# A nanobody against a Brassica RNase H type-1 domain-containing protein

Our target is an RNase H type-1 domain-containing protein from Brassica, possibly just one domain of it.

Target sequence: MQANKDAQEWMNNQAMVDSRAGVSSARGTYRNRRNEWRRPDTGWIKCNVDGSFTNSNIPSRAGWVIRDSRGVYQGAGQGIGQVVRNPLESELQAIIMAMQNCWSHGYKKIIIEGDCQKAIHLLNRIGLCFHSYNWIREALWWKQKFESVEFQWINREGNRVADKLAKSDILNHNTFCFHHYVPNTITMLLHNDYVISN

Starting nanobody, numbered sequentially along the chain like the target: EVQLVESGGGVVQPGRSLRLSCAASGFTISEYYMHWVRQAPGKGLEWIGNIVLFGTTDYNPSLKSLVTISRDDSTNTLYLQMNSLRAEDTAIYYCARAIGFYLGAYFDYWGKGTLVTVSS

Predicted complex (target, then binder):
């Protein structure tokens, strides 16, 4: 079994991503850059996303929320993905669903922000040995549909809206739901993010 | 100009295997999420499974041990392999195209279907 090698690769990727992210973002976000949601720059939308993995016999769940450069809610989605093997694949599936939803709404410059550091690292370092990760290839295929895509990492504490959506049931046992109006389950979490990002 | 043409249906004895084909034209099959769906007489649509852009498949849990979906990109053809056929597998079998892999949402093109009848 290659579990030990896989674990070592994951830890090495974590160190590289942290090193680079810390350097590049320290100037403007030094105080709370990874624990607090921040609105995107003008011209971008930010889509926070999370996958919820139970086990390899149950389809994974996804939740995401779209907000503009004013921090204003544009919509949220929930979806049921394929049965996948592990939490990494669940997160990558969720990212793909969120990108598809953003694409269907005509957004051209998007930030995909998630709390799975390994997923974000893999998506930002595609030049290395990733042919065994068909989900990575699929996300990068969808990236080509946009003018620009940035994949950003945030601590779980700053991704609570997406986490709540990924763990909440979809009404009437549907496999997909898009919320034009803010669902009650995330109202307070959205408000907290908005206040913090001002 | 987008077309999906299913073939390979017919009358087959219980316990036998059958492979259905779906020839796609007007688009590249590996750029879309392809699905198999069936409809038994007097029943609603039942999702069988799908294949995503780079080949990962997923199946209806009740059919998972009986079916296999594959795709040949060089011939632009989708396949459904069905094993150990039973009378309850009698249905019209459709292939369908989707832009995303949300079940039942965004199917923009369907084939006309191919009838499979499982009877002795």
């Amino acid at each position: 079994m290659q579990a030990n090698k896989d674990a070592q690769e994951w830890m090495n990727n974590q160190a590289m991503v942290d090193s680079r992210a810390g350097v590049s973002s320290a100037r403007g976000t030094y105080r709370n850059r990874r624990n607090e949601w921040r609105r995107p720059d003008t011209g971008w939308i930010k889509c926070n996303v999370d996958g919820s993995f139970t086990n390899s016999n149950i389809p994974s769940r996804a939740g995401w929320v779209i907000r503009d450069s004013r921090g204003v809610y544009q919509g949220a989605g929930q979806g049921i993905g394929q049965v996948v093997r592990n939490p990494l694949e669940s997160e990558l599936q969720a990212i793909i669903m969120a990108m598809q939803n953003c694409w269907s709404h005509g957004y051209k410059k998007i930030i995909i922000e998630g709390d799975c550091q390994k997923a974000i690292h893999l998506l930002n370092r595609i030049g290395l040995c990733f042919h065994s990760y068909n989900w990575i290839r699929e996300a990068l295929w969808w990236k080509q549909k946009f003018e620009s895509v940035e994949f950003q990492w945030i601590n779980r504490e700053g991704n609570r809206v997406a986490d709540k959506l990924a763990k909440s049931d979809i009404l009437n046992h549907n496999t997909f739901c898009f919320h034009h109006y803010v669902p009650n389950t995330i109202t307070m979490l959205l408000h907290n993010d908005y206040v913090i990002s001002n | 100009e987008v077309q999906l043409v299913e073939s390979g249906g017919g009358v087959v004895q219980p316990g036998r295997s059958l492979r259905l084909s779906c020839a796609a034209s007007g688009f590249t099959i590996s750029e879309y999420y392809m699905h198999w769906v069936r409809q038994a007489p007097g029943k609603g649509l039942e999702w069988i499974g799908n294949i995503v852009l780079f080949g990962t498949t997923d199946y209806n849990p009740s059919l998972k041990s009986l079916v296999t979906i594959s795709r040949d990109d060089s011939t632009n053809t989708l396949y459904l392999q069905m094993n150990s056929l039973r009378a309850e597998d009698t249905a019209i079998y459709y292939c369908a195209r989707a832009i995303g892999f949300y079940l039942g949402a965004y199917f923009d093109y369907w084939g006309k279907g191919t009838l499979v009848t499982v009877s002795s």

Every structure and binding outcome I describe is computed, not measured.

## CDR1 and CDR2 along the target's E138 helix

Here's my read on F54S in the nanobody: probably a large loss in predicted affinity against the parent, meaning our best design so far, for now the starting one. F54, in CDR2, lays its ring against the target's N134, R137, E138 and W141, while its backbone hydrogen-bonds to N134. With serine, no reliable binding arrangement emerges, presumably because so small a side chain leaves that surface uncovered.

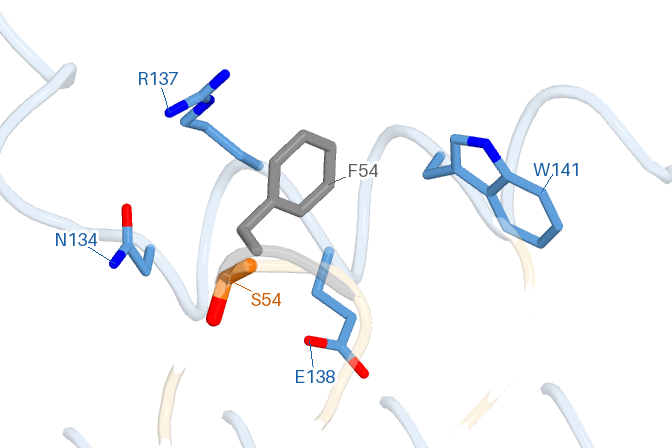
F54S on the parent's pose, with the old side chain gray, the new one orange, and target residues N134, R137, E138 and W141 blue. Each close-up shows one of several predicted models, with close polar atoms joined by dashes; only those that persist from model to model count as bonds in the text.

If you make Y33S in CDR1, predicted binding goes down sharply. The tyrosine hydrogen-bonds to the target's Q100, E138 and W142, and rests against E138 and W142. The mutant can't be placed with confidence, but I suspect the trouble is reach: serine keeps a hydroxyl and loses the ring that holds it out.

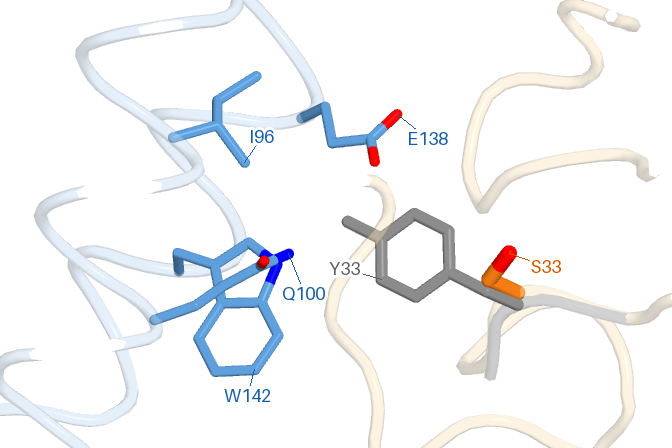
Y33S on the parent's pose, with target residues I96, Q100, E138 and W142.

Next, E31N: modelled binding holds steady versus the parent. Glutamate and asparagine both lean on the target's W141, so this CDR1 contact doesn't seem to need a negative charge. We keep E31.

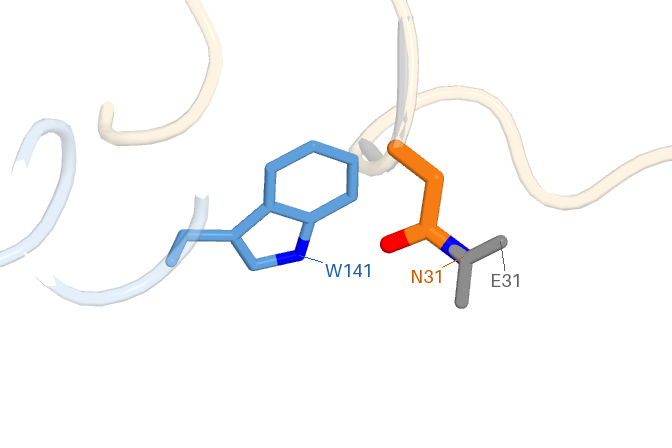
E31N beside the target's W141, with the parent laid onto the mutant's pose.

My read on L53T is a probable loss in predicted affinity. In CDR2, leucine lies against the target's E138 and W141, with a backbone hydrogen bond to E138. Threonine still bonds to E138 and touches W141, but its packing against E138 goes. So does that of the binder's V52, and Y33 loses its hold on the target's W142. A new bond from the binder's F101 backbone to the target's Q100 apparently can't compensate for the shorter, more polar side chain.

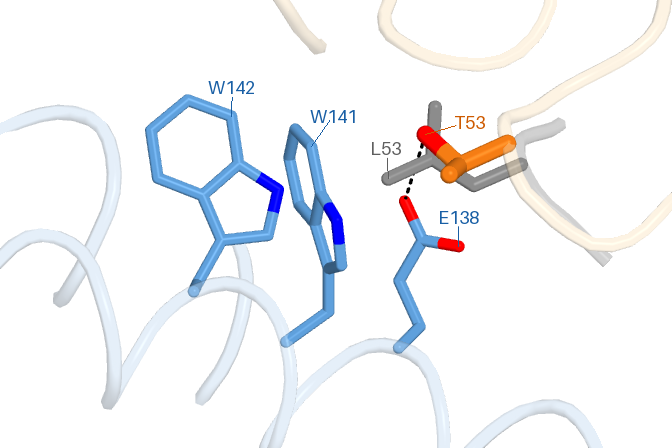
L53T with target residues E138, W141 and W142.

Make V52P next door, and expected binding drops a long way. Valine nestles against the target's W135 and E138, whereas proline finds no lasting contact. The nanobody shifts, its N50 and F54 lose their hydrogen bonds to the target's Q82 and N134, and its T56 leaves W135. Proline restricts the backbone and lacks an amide hydrogen, so it may distort CDR2.

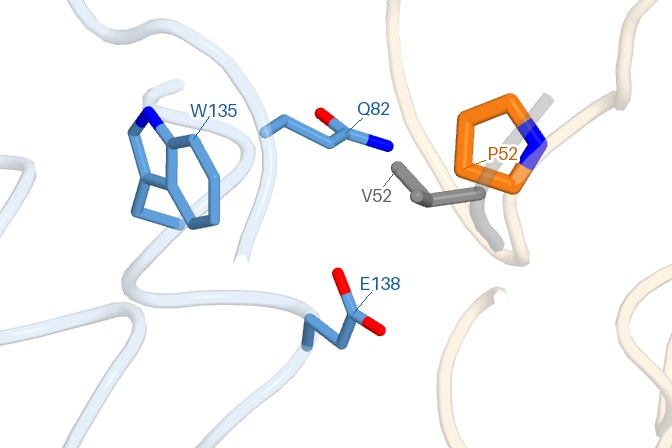
V52P with target residues Q82, W135 and E138.

## CDR3 and CDR2 by the target's strands

Now Y102K: predicted binding deteriorates severely versus the parent. This CDR3 tyrosine sits against the target's W64, M97 and F176 and hydrogen-bonds to the backbone of M97. Lysine touches only the target's T175. A flexible, charged chain looks like a poor substitute for a ring on such a hydrophobic patch.

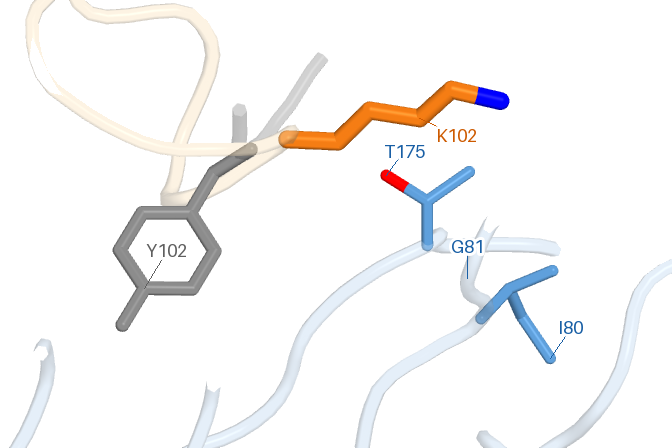
Y102K with target residues I80, G81 and T175, the parent laid onto the mutant's pose.

Here's my read on D58Q: probably a big loss in computed affinity. The CDR2 aspartate rests on the target's Q82 and hydrogen-bonds to the backbone of its neighbor V83. Glutamine keeps the packing but drops the bond, which suggests that aspartate's short reach, its charge, or both matter here.

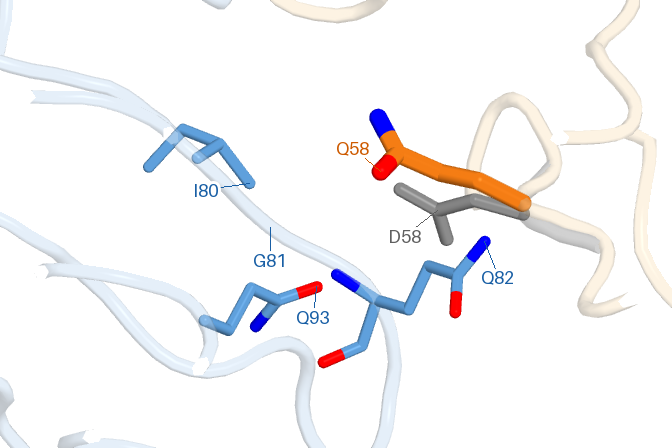
D58Q with target residues I80, G81, Q82 and Q93, the parent laid onto the mutant's pose.

## Around the target's W141 and W142

If you make Y33R, predicted binding falls steeply. Arginine has the length that serine lacks, yet no dependable pose replaces tyrosine's network with the target's Q100, E138 and W142. Reach alone seems insufficient, even with a charge opposite to that of E138.

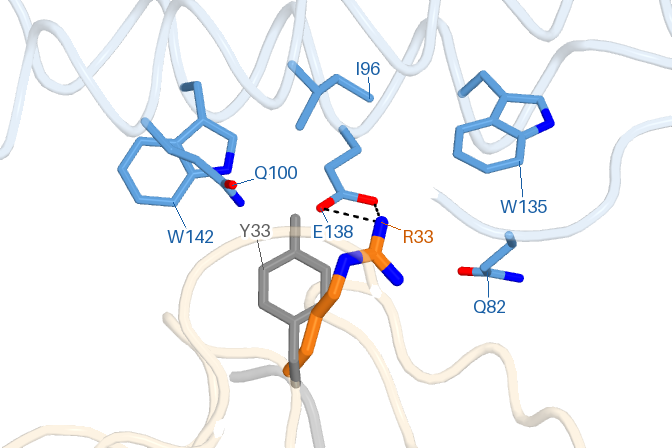
Y33R with target residues including Q100, W135, E138 and W142.

With I99T, in CDR3, modelled binding deteriorates versus the parent. Isoleucine contacts the target's W103 and W142, while threonine only grazes W142. The pose moves, and the binder's F101 comes away from the target's Q93. In this parent, isoleucine's hydrophobic bulk may help seat the loop.

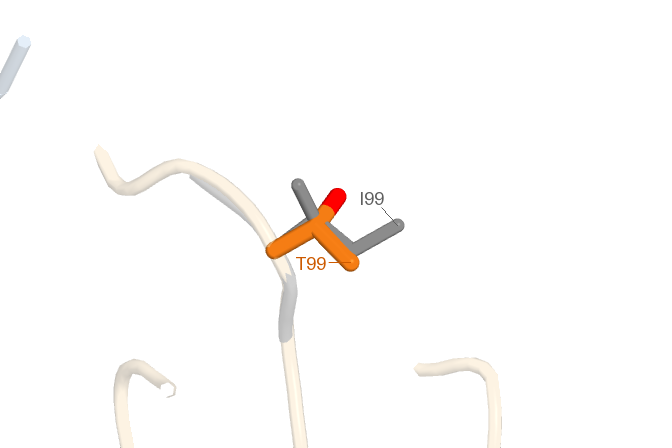
I99T, with the parent laid onto the mutant's pose.

I read F54K as probably another large loss in predicted affinity. The mutant gives no trustworthy pose, so I can only infer that lysine's slender, charged chain can't replace a flat ring against the target's N134, R137, E138 and W141.

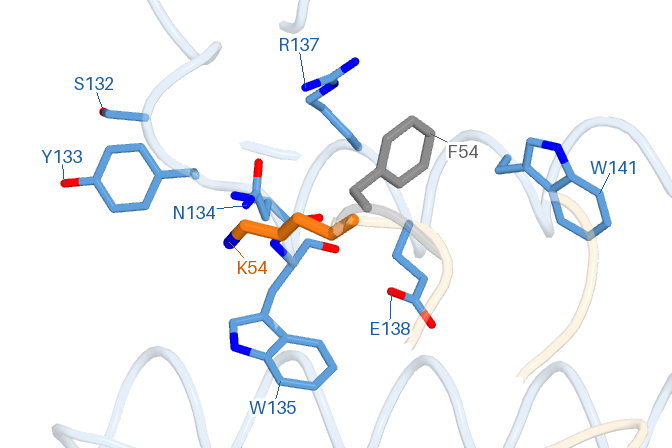
F54K on the parent's pose, with target residues including N134, R137, E138 and W141.

If you make the aromatic swap F54W, expected binding also goes far down. Again, the nanobody has no convincing placement. Taken with serine and lysine, this suggests that the surface between the target's N134 and W141 suits phenylalanine's particular size and shape, and that tryptophan may be too bulky.

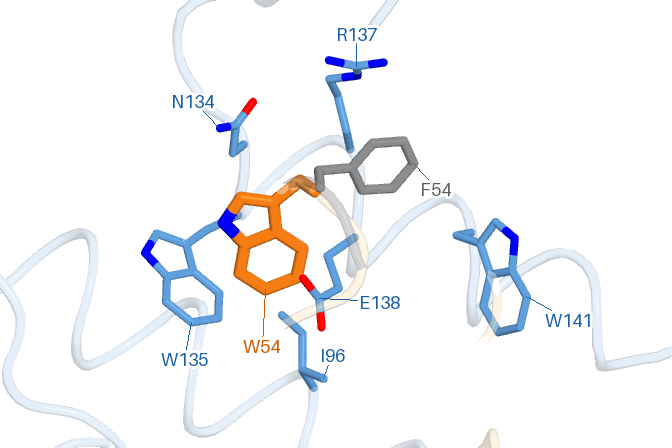
F54W on the parent's pose, with target residues including N134, W135, R137, E138 and W141.

Then Y33E: computed binding deteriorates heavily versus the parent, which is still our starting design. There is no reliable pose to inspect, though glutamate could be repelled by the target's E138. Since small, positive and negative replacements all fare badly, the likelier shared cause is the loss of tyrosine's rigid, hydroxyl-tipped ring.

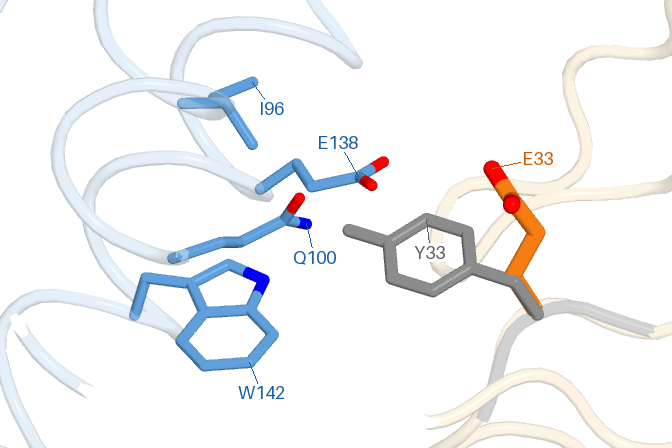
Y33E on the parent's pose, with target residues I96, Q100, E138 and W142.

## CDR3 along the target's Q100 helix

Here's my read on F101L: probably a gain in predicted affinity. Leucine keeps phenylalanine's contacts with the target's Q93, M97 and W135, adds I96, and makes a backbone hydrogen bond to Q100. The binder's L103 also forms a backbone-to-backbone bond with the target's I80, although Y33 and I99 lose their packing against the target's W142 and W103, respectively. The smaller, branched side chain may let CDR3 settle more closely. This mutant becomes the parent.

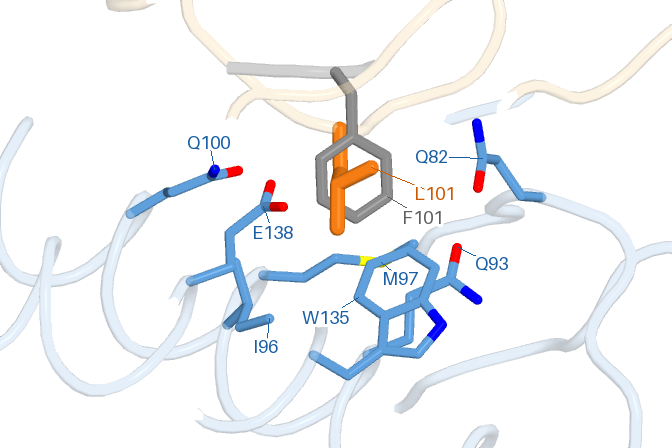
F101L with target residues including Q93, I96, M97, Q100 and W135.

If you add G100F to that parent, predicted binding goes up. Glycine only brushes the target's Q100, but phenylalanine lies across Q100, W103 and S104 on that helix. The backbones of the binder's T56 and G104 also gain hydrogen bonds to the target's Q82 and T175, respectively. The ring plausibly covers surface that glycine leaves bare. We carry G100F/F101L forward as the parent.

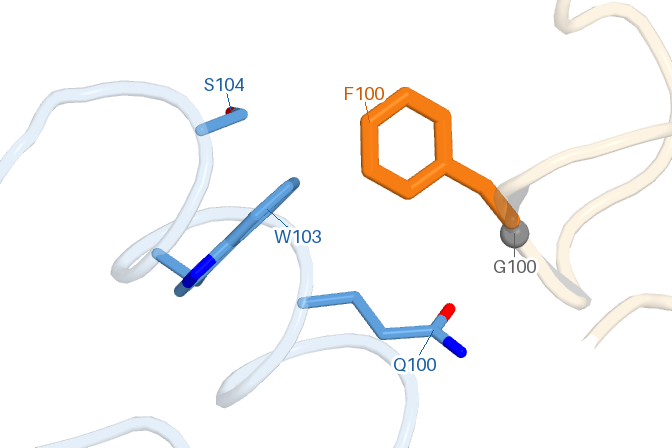
G100F with target residues Q100, W103 and S104.

Now I99Q: modelled binding holds steady versus the parent. By this point isoleucine only skims the target's Q100, W103 and W142, and glutamine similarly skims W103 and W142. The binder's F100 picks up the target's W142, while G104 loses its bond to the target's T175. Why is this polar swap tolerated when threonine isn't? Position 99 may matter less in the new CDR3, but side chain and parent both differ, so we can't be sure. We keep I99.

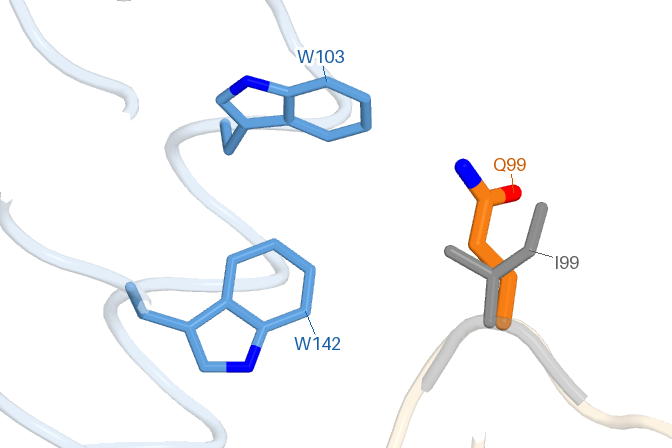
I99Q with target residues W103 and W142.

## The whole interface

The best design overall is G100F/F101L. It is predicted to bind far better than the start, with a confidently modelled interface.

Its sequence: EVQLVESGGGVVQPGRSLRLSCAASGFTISEYYMHWVRQAPGKGLEWIGNIVLFGTTDYNPSLKSLVTISRDDSTNTLYLQMNSLRAEDTAIYYCARAIFLYLGAYFDYWGKGTLVTVSS

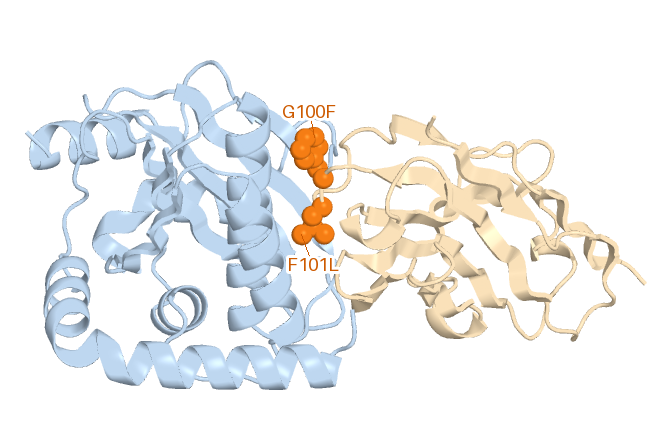
The final complex, with the target pale blue, the binder pale orange, and the G100F/F101L side chains as orange spheres.

So what does this target want? In CDR3, the predictions favor phenylalanine at 100 against the target's Q100, W103 and S104, and leucine over phenylalanine at 101, beside the target's I96, M97 and W135. At 102, they favor tyrosine on the hydrophobic patch around the target's M97 and F176.

In CDR1 and CDR2, they favor Y33 for its ring and hydrogen bonds, hydrophobic V52 and L53, and the medium-sized ring of F54, all gathered around the target's E138. They also favor the short, acidic D58, which bonds to the target's backbone at V83. There is some latitude for asparagine at binder position 31 and, in the final CDR3, glutamine at 99.

They argue against small or charged replacements at binder positions 33 and 54, tryptophan at 54, proline at 52, glutamine at 58 and lysine at 102. Less strongly, they disfavor threonine at 53 or 99, at least in the starting design.